Q: How does a small protein grip a site made mostly of beta strand, where backbone groups need hydrogen-bond partners and greasy side chains lie among charged ones?

A: It can lay its own strands alongside and match the neighbouring side chains. That is the problem for this 77-residue minibinder, whose target is an organic solvent tolerance-like N-terminal domain-containing protein from Campylobacterales. All structures and outcomes here are computed predictions, untested by experiment.

Q: The target sequence is: MKLISFLLPLSMLVLSAEELKVISDNFQGDQQKGISVFTGNVKTTKGQDELNASKVTIYTDINKKPLKYVAEGDVSFYIVTELKEVYKGKSLIAVYYPNESEYHFYKKVDLIRVDDYRRVRGDKVIVNTIKGQATAESIKGEPVIMTFTLEEKKPKSPAK

The starting binder is: MDGRKLTAELIIWLIAEDGDTRLYRAELRADDGRVERAEFRLRSDDPAVLLTFNLPDDDAFTLEISYNSFSLVVNAN

The predicted pose of the binder on its target:
Amino acid sequence: MKLISFLLPLSMLVLSAEELKVISDNFQGDQQKGISVFTGNVKTTKGQDELNASKVTIYTDINKKPLKYVAEGDVSFYIVTELKEVYKGKSLIAVYYPNESEYHFYKKVDLIRVDDYRRVRGDKVIVNTIKGQATAESIKGEPVIMTFTLEEKKPKSPAK
Amino acid sequence: MDGRKLTAELIIWLIAEDGDTRLYRAELRADDGRVERAEFRLRSDDPAVLLTFNLPDDDAFTLEISYNSFSLVVNAN
């Protein structure tokens, strides 16, 4: 029996750590409209952030700078904030606004802060990657559910 | 002294909207059997408020509440 290692050629240039990388089954772009559409098993990375979806649309301005990223269909994500907090989870829709440094997650959002396992479920959750704050919104019929687990602390300096 | 974990679930429902006022219901259920409930109203021009839930061993959990959003306020430790 022979062991076969397959290394797919990674057709990318060595660029800065902030370079967006997108892998998908299909791509359709319109440079005049500033719209790039990726479909089928879409995997995106930028720095330490990872986001996967069935479809990702990237909107750019006339200077080819990203204005927003829209992810749709079985969205999963792993986000590291400037405060080194790690959020991971799932939703049906995600929107990233690079100028605001914000992820907006919509529909069946289920998000966990990995460091302490605090969980937020709801219809909309916003994560600001600079401030490191997760904010949830409630709508009628869709409650906000927060789950948290605390370990009983070992004897520690009391609040005296 | 064992490393005991406490798991809790906080659920917040929007019960009603009437003009610029929202009625919320909140329920905190801890796995040690404790249940705490609250109802509160917020107007669209109300400032954000802090709601603190006390936990065992003098720990606390703070929720920042405004008319249309909720965020966890994590203590800086």

How are variants compared?

A: Each carries replacements in the binder and is judged against the parent sequence, the best design so far. Only an improvement is carried forward.

Q: How do isoleucine 11 to threonine and phenylalanine 61 to valine affect the bound state?

A: It is predicted to be essentially unaltered. On the binder's first strand, Thr11 keeps the target's Pro143 but loses Ile145. On the fifth, Val61 still reaches the target's Phe148, suggesting that an aromatic ring is unnecessary there.

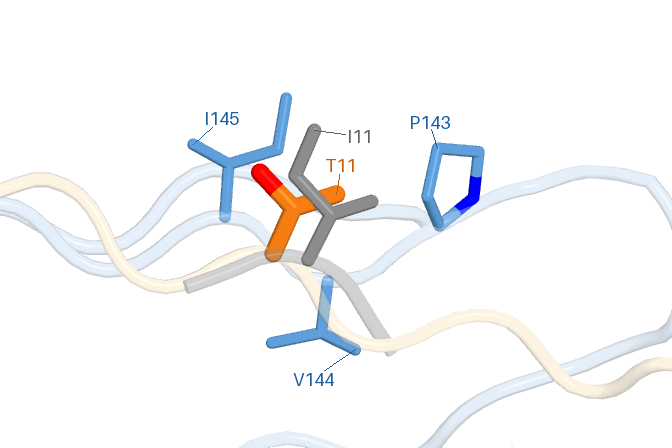
Isoleucine 11 to threonine beside Pro143, Val144 and Ile145, with the old side chain gray, the new one orange and target residues blue. Each close-up shows one of several predicted models, with close polar atoms joined by dashes; a bond that most other predictions lack is treated as absent in the text.

Q: Does lysine 5 to serine, with leucine 10 to asparagine and serine 69 to alanine, make a stronger binder?

A: No, far weaker in prediction, with no reliable placement on the target. In the parent, Lys5 touches the target's Thr149, while Leu10 meets Met146 through both backbone and side chain. A polar amide at that greasy spot is the likeliest problem.

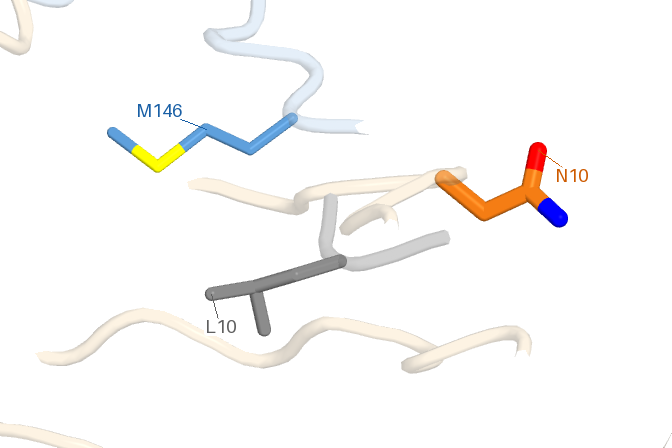
Leucine 10 to asparagine near the target's Met146, overlaid on the parent's pose.

Q: Which way does binding move with glutamate 9 to glutamine and isoleucine 15 to threonine?

A: Nowhere; the prediction stays about flat. Gln9 still lies against the target's Ile145 but gives up the salt bridge to Arg121, which therefore seems dispensable. Position 15 only grazes the target's Lys140 either way.

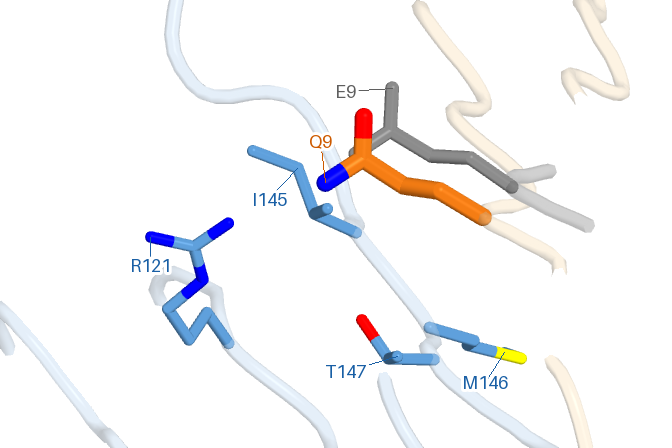
Glutamate 9 to glutamine beside the target's Arg121, Ile145, Met146 and Thr147.

Q: With arginine 4 to histidine, isoleucine 12 to glutamate and asparagine 68 to aspartate, is binding tightened or loosened?

A: Greatly loosened, by the look of the prediction, which finds no dependable pose. The parent's Arg4 and Ile12 pair with the target's backbone at Glu152 and Val144. Charging position 12 may disturb that strand, while Asp68, in a loop, could repel the target's Glu137.

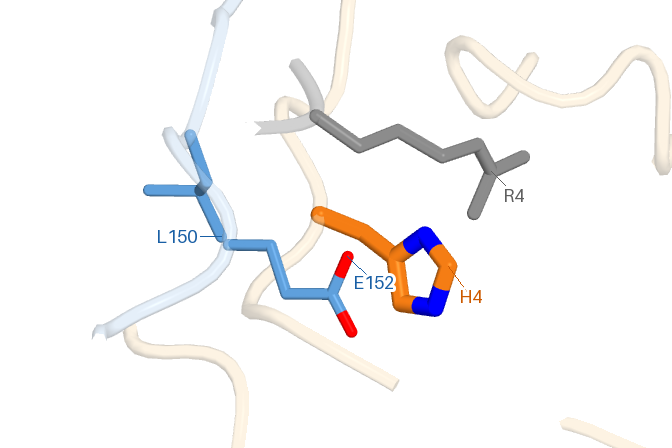
Arginine 4 to histidine near the target's Leu150 and Glu152, overlaid on the parent's pose.

Q: What do isoleucine 15 to methionine and leucine 72 to valine do to the bound state?

A: It is predicted to be destabilised. Leu72, on the sixth strand, rests against the target's Arg118 and Met146, which valine seems too short to reach properly. The binder's Leu63 also loses Met146, while position 15 stays marginal.

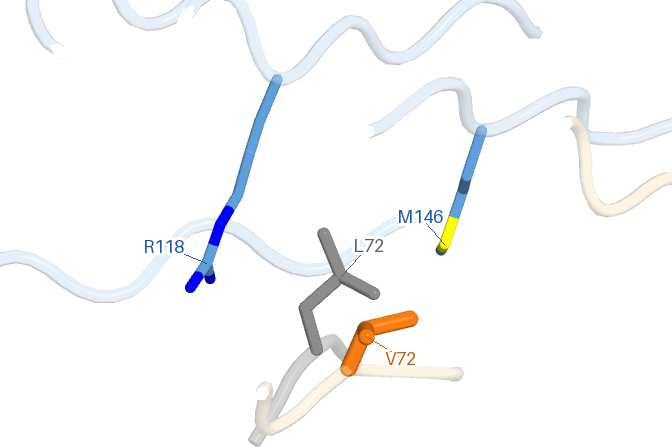
Leucine 72 to valine beside the target's Arg118 and Met146.

Q: Is a variant with glutamate 9 to aspartate, leucine 14 to methionine and serine 71 to leucine stronger?

A: No, about equivalent in prediction. Asp9 keeps the salt bridge and adds a hydrogen bond to the target's Thr147. Leu71 extends from the target's Thr135 to Gln133, but Met14 loses Ile139. Gains and losses may cancel.

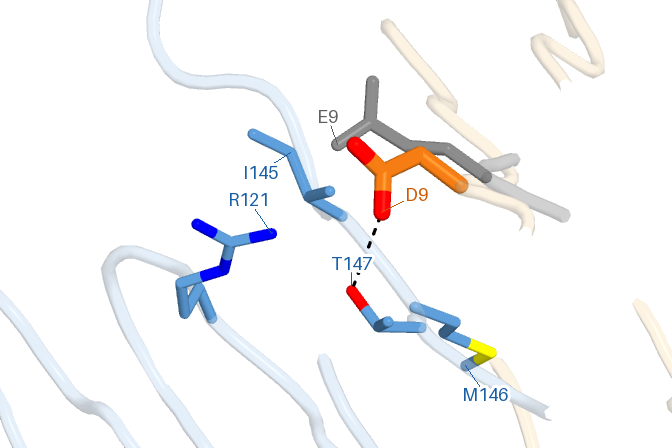
Glutamate 9 to aspartate beside the target's Arg121, Ile145, Met146 and Thr147.

Q: Where does binding go with glutamate 9 to threonine, phenylalanine 61 to valine and serine 71 to leucine?

A: Upward in prediction, so this becomes the parent sequence. Thr9 trades the salt bridge for a hydrogen bond to the target's Thr147, Val61 retains Phe148, and Leu71 adds Gln133. The binder's Leu72 gains Phe148 and a backbone hydrogen bond to Arg118. Threonine's liking for strands may help, but no replacement is isolated.

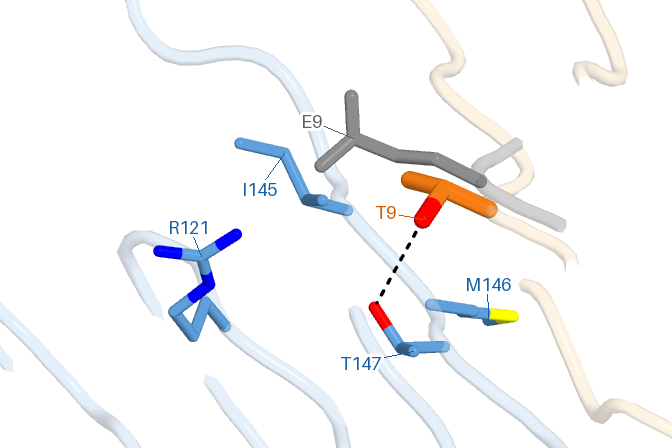
Glutamate 9 to threonine beside the target's Arg121, Ile145, Met146 and Thr147.

Q: Do leucine 6 to phenylalanine, tyrosine 24 to phenylalanine and leucine 71 to glutamine tighten or loosen binding?

A: They loosen it, as modelled. Phe6 preserves backbone pairing with the target's Leu150, and Gln71 hydrogen-bonds to Gln133. However, position 24, on the second strand, loses the hydroxyl that bonds to the target's Ser138, a possible cause.

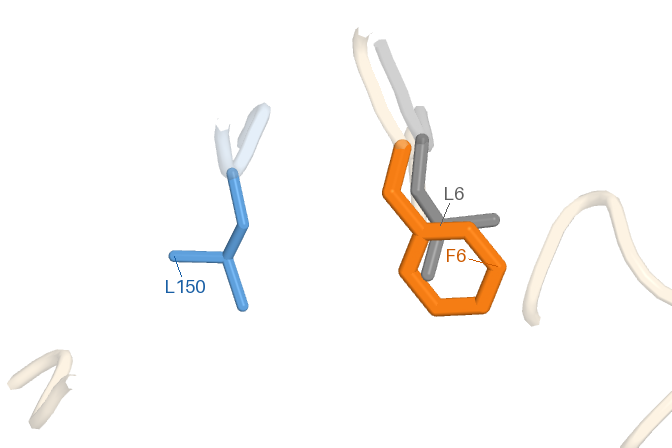
Leucine 6 to phenylalanine beside the target's Leu150.

Q: How does the bound state respond to threonine 9 to tyrosine and leucine 55 to tyrosine?

A: It is computed to be less stable. Tyr9 leans on the target's Thr147 without the hydrogen bond, and the binder's Thr7 loses its bond to Thr149. Tyr55, on the fourth strand, still meets the target's Leu150. The rings may be too bulky for close pairing.

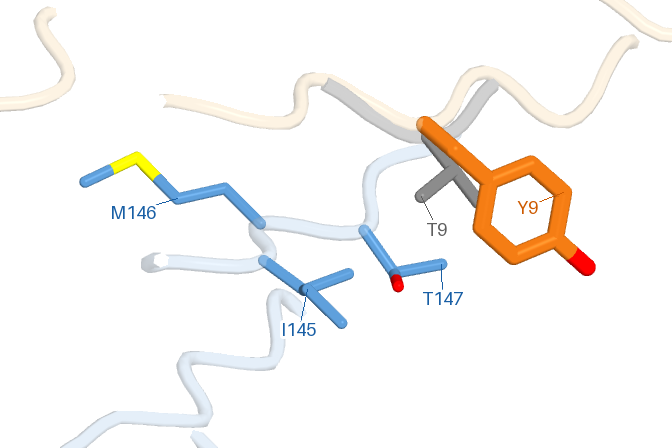
Threonine 9 to tyrosine beside the target's Ile145, Met146 and Thr147.

Q: Is the variant with arginine 4 to glutamine, alanine 8 to lysine and tyrosine 24 to leucine stronger?

A: No, it is predicted to be weaker. Backbone pairing survives, but Gln4 loses side-chain contact with the target's Glu152, and Leu24 cannot hydrogen-bond to Ser138. Lys8 brings charge beside the target's nonpolar Phe148. Any of these could contribute.

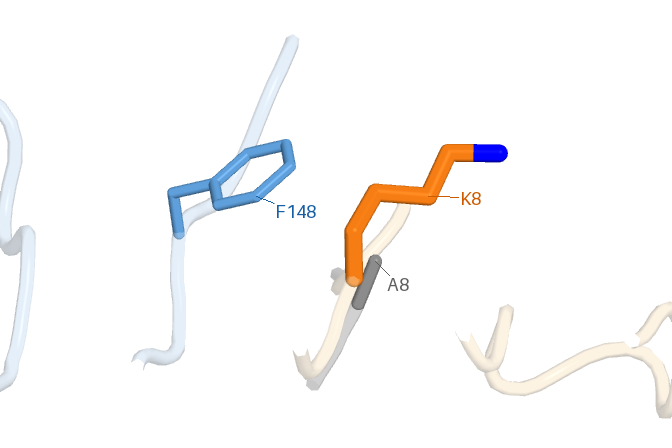
Alanine 8 to lysine beside the target's Phe148.

Q: Which direction does binding take with tyrosine 24 to serine, phenylalanine 70 to tryptophan and valine 73 to glutamate?

A: Steeply downward in prediction. Ser24 falls short of the target's Ser138, and Glu73 only brushes Arg118. Trp70 keeps the target's Val144 and spreads onto Ala136 and Met146, but the binder's Leu63 loses Met146, perhaps through crowding.

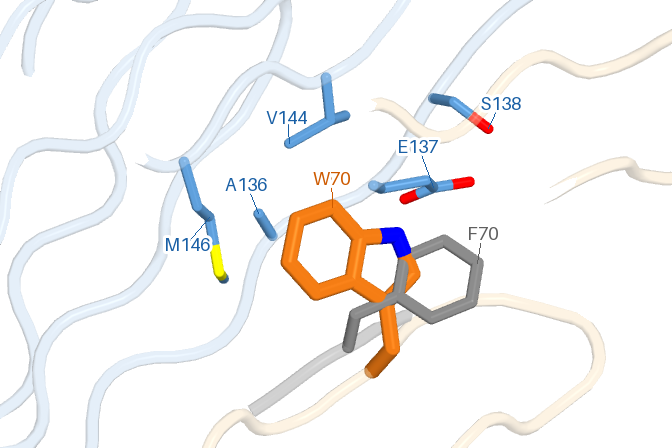
Phenylalanine 70 to tryptophan among the target's Ala136, Glu137, Ser138, Val144 and Met146.

Q: With alanine 8 to proline, leucine 63 to arginine and serine 69 to alanine, is binding tighter or looser?

A: Much looser in the model, and the pose shifts. Pro8 keeps a backbone bond to the target's Phe148, but proline lacks an amide hydrogen and suits strands poorly. Arg63 abandons the target's Met146, as does the side chain of Leu10, so the hydrophobic fit appears disrupted. Position 69 loses only faint contact.

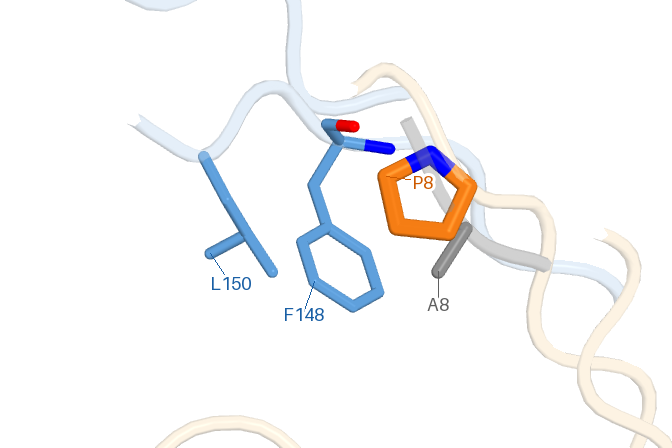
Alanine 8 to proline beside the target's Phe148 and Leu150.

Q: What is the impact on the bound state of isoleucine 11 to tryptophan, leucine 14 to alanine and leucine 72 to phenylalanine?

A: Destabilisation is predicted. Trp11 adds the target's Pro143, but Ala14 gives up Ile139 and Lys140. Phe72 still covers the target's Met146 and Phe148, yet loses the backbone hydrogen bond to Arg118. The added bulk apparently cannot offset these losses.

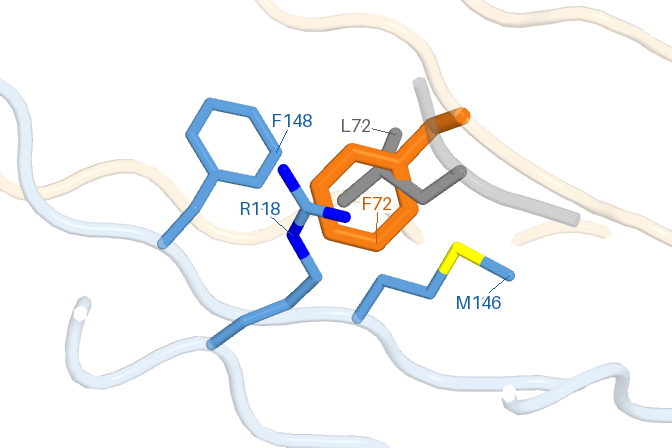
Leucine 72 to phenylalanine beside the target's Arg118, Met146 and Phe148.

Q: Do leucine 6 to isoleucine and leucine 10 to alanine give a stronger binder?

A: No, a weaker one is expected. Both positions keep their backbone pairing, but the side chains of Ala10 and Leu72 no longer touch the target's Met146. As with asparagine earlier, this suggests that position 10 needs a sizeable hydrophobic group.

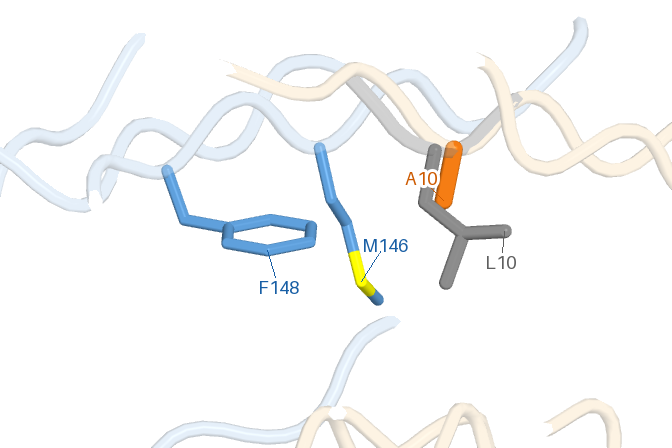
Leucine 10 to alanine beside the target's Met146 and Phe148.

Q: How does binding move with tyrosine 24 to asparagine, valine 61 to threonine and asparagine 77 to threonine?

A: Downward, as computed. Asn24 loses the hydrogen bond to the target's Ser138. Thr61 resembles valine in shape but leaves the target's Phe148, perhaps because its hydroxyl suits that surface poorly. Position 77 makes no lasting contact in either form.

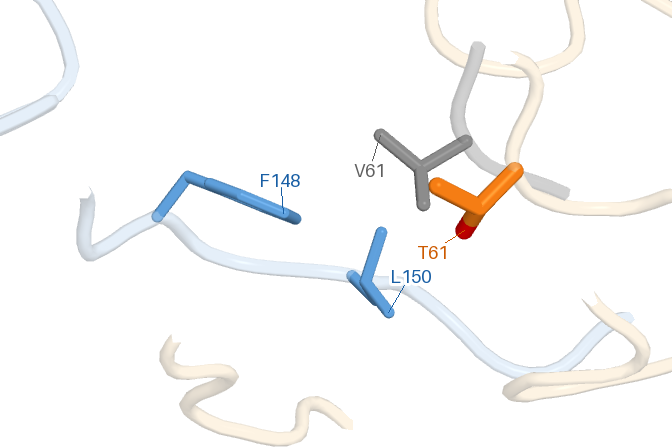
Valine 61 to threonine beside the target's Phe148 and Leu150.

Q: Is binding tightened or loosened by aspartate 59 to leucine and asparagine 68 to arginine?

A: Tightened, by the look of the prediction, making this the parent sequence. Position 59, on the fifth strand, shifts from the target's Leu150 to Glu152, and Arg68 settles against Glu137. The binder's Ala8 gains Leu150, and Leu10 gains Phe148. Removing a negative charge and adding a positive one near target glutamates plausibly helps, though their shares are unknown.

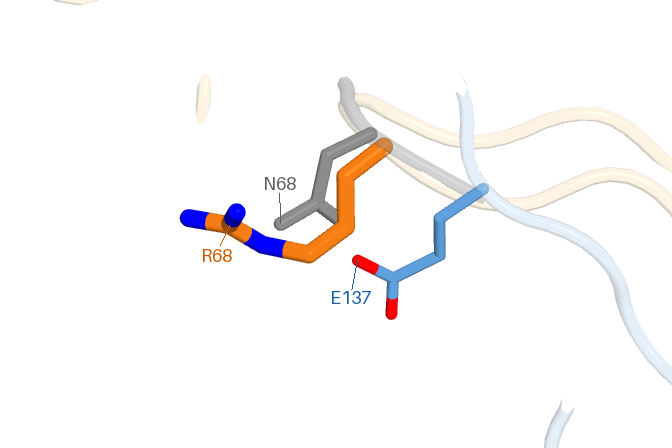
Asparagine 68 to arginine beside the target's Glu137.

Q: How does the bound state fare with isoleucine 12 to aspartate and serine 44 to arginine?

A: It is predicted to be greatly destabilised. Asp12 keeps its backbone bond to the target's Val144, and loop position 44 stays clear of the target, so these contacts explain little. Together with the glutamate variant, this hints that position 12 needs hydrophobicity, perhaps for the binder's own fold.

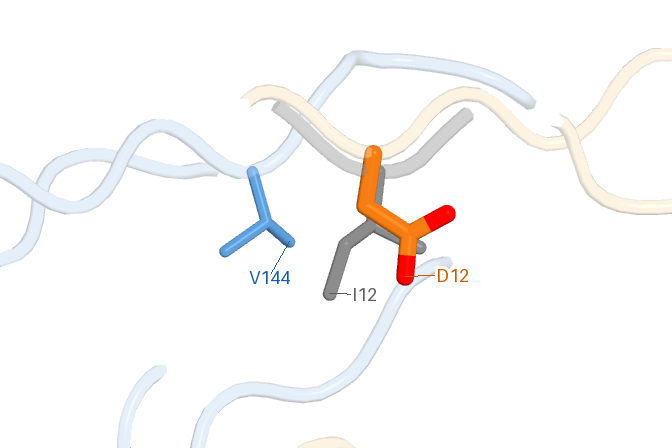
Isoleucine 12 to aspartate beside the target's Val144.

Q: Does threonine 9 to glutamate, with tryptophan 13 to tyrosine and leucine 59 to serine, make a stronger binder?

A: No, far weaker in prediction. Thr9 touches the target only lightly in this parent, and Glu9 restores the salt bridge to Arg121. Tyr13 keeps the target's Pro143. But Ser59 leaves the target's Glu152, the binder's Arg34 loses its salt bridge there, and Arg68 loses Glu137. Those losses may outweigh the gain.

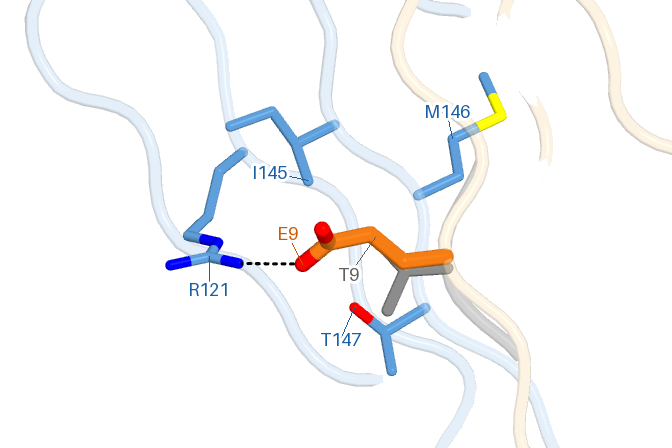
Threonine 9 to glutamate beside the target's Arg121, Ile145, Met146 and Thr147.

Q: Which way does binding go with alanine 8 to lysine and isoleucine 11 to methionine?

A: Sharply downward in the model. Both positions keep their partners, but the binder's Leu10 loses the target's Phe148, Val61 loses Leu150, and Leu59 loses Glu152. A long, charged Lys8 may disturb this cluster, consistent with its earlier appearance, though it is never tested alone.

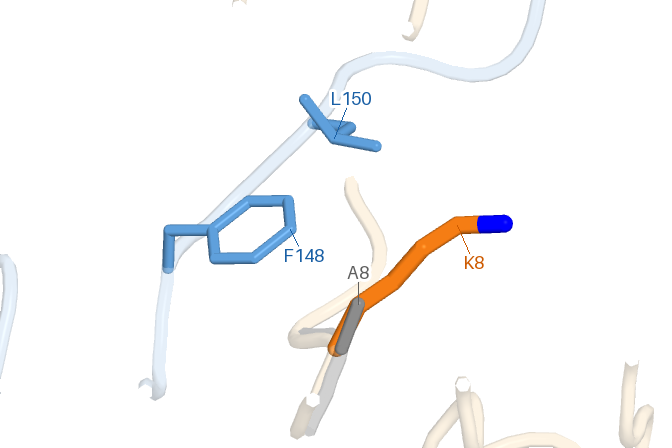
Alanine 8 to lysine beside the target's Phe148 and Leu150.

Q: Which design is best overall?

A: The one combining glutamate 9 to threonine, aspartate 59 to leucine, phenylalanine 61 to valine, asparagine 68 to arginine and serine 71 to leucine. It is predicted to bind far better than the start, with a confidently modelled interface.

Its sequence is: MDGRKLTATLIIWLIAEDGDTRLYRAELRADDGRVERAEFRLRSDDPAVLLTFNLPDDLAVTLEISYRSFLLVVNAN

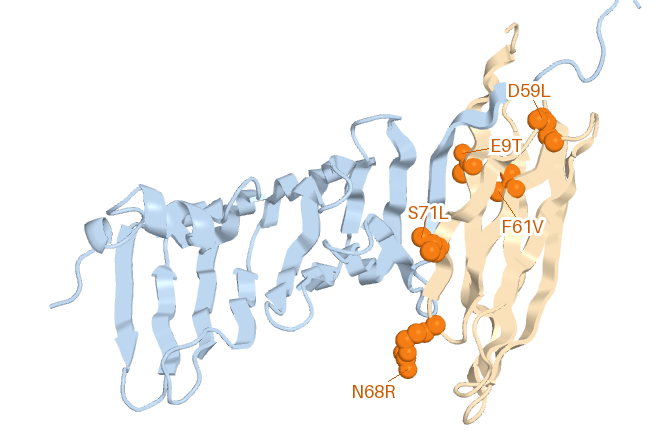
The final complex, with the target pale blue, the binder pale orange and side chains that differ from the start as orange spheres.

Q: What does this target want from a binder?

A: The predictions favor backbone pairing of binder positions 4, 6, 8, 10 and 12 with the target's Glu152, Leu150, Phe148, Met146 and Val144, and of Phe70 with Ala136. Around the target's Met146, Phe148 and Leu150, they favor nonpolar side chains of fitting size: small Ala8, Val61, and leucines at 10, 63 and 72. Position 12 seems to need a hydrophobic residue too.

At the margins, they favor Tyr24 near the target's Ser138, Leu14 against Ile139 and Lys140, Thr9 near Thr147, and Leu71 against Gln133. Near the target's glutamates, they favor Arg4, Arg68 and uncharged Leu59.

Since replacements come in groups, individual preferences remain inferences. The predictions argue against charge or proline at 8, acids at 12, polar residues in the hydrophobic cluster, shrinking 10 or 72, and larger rings at 70 or 72. A salt bridge to the target's Arg121 appears optional, and not worth sacrificing that close nonpolar fit.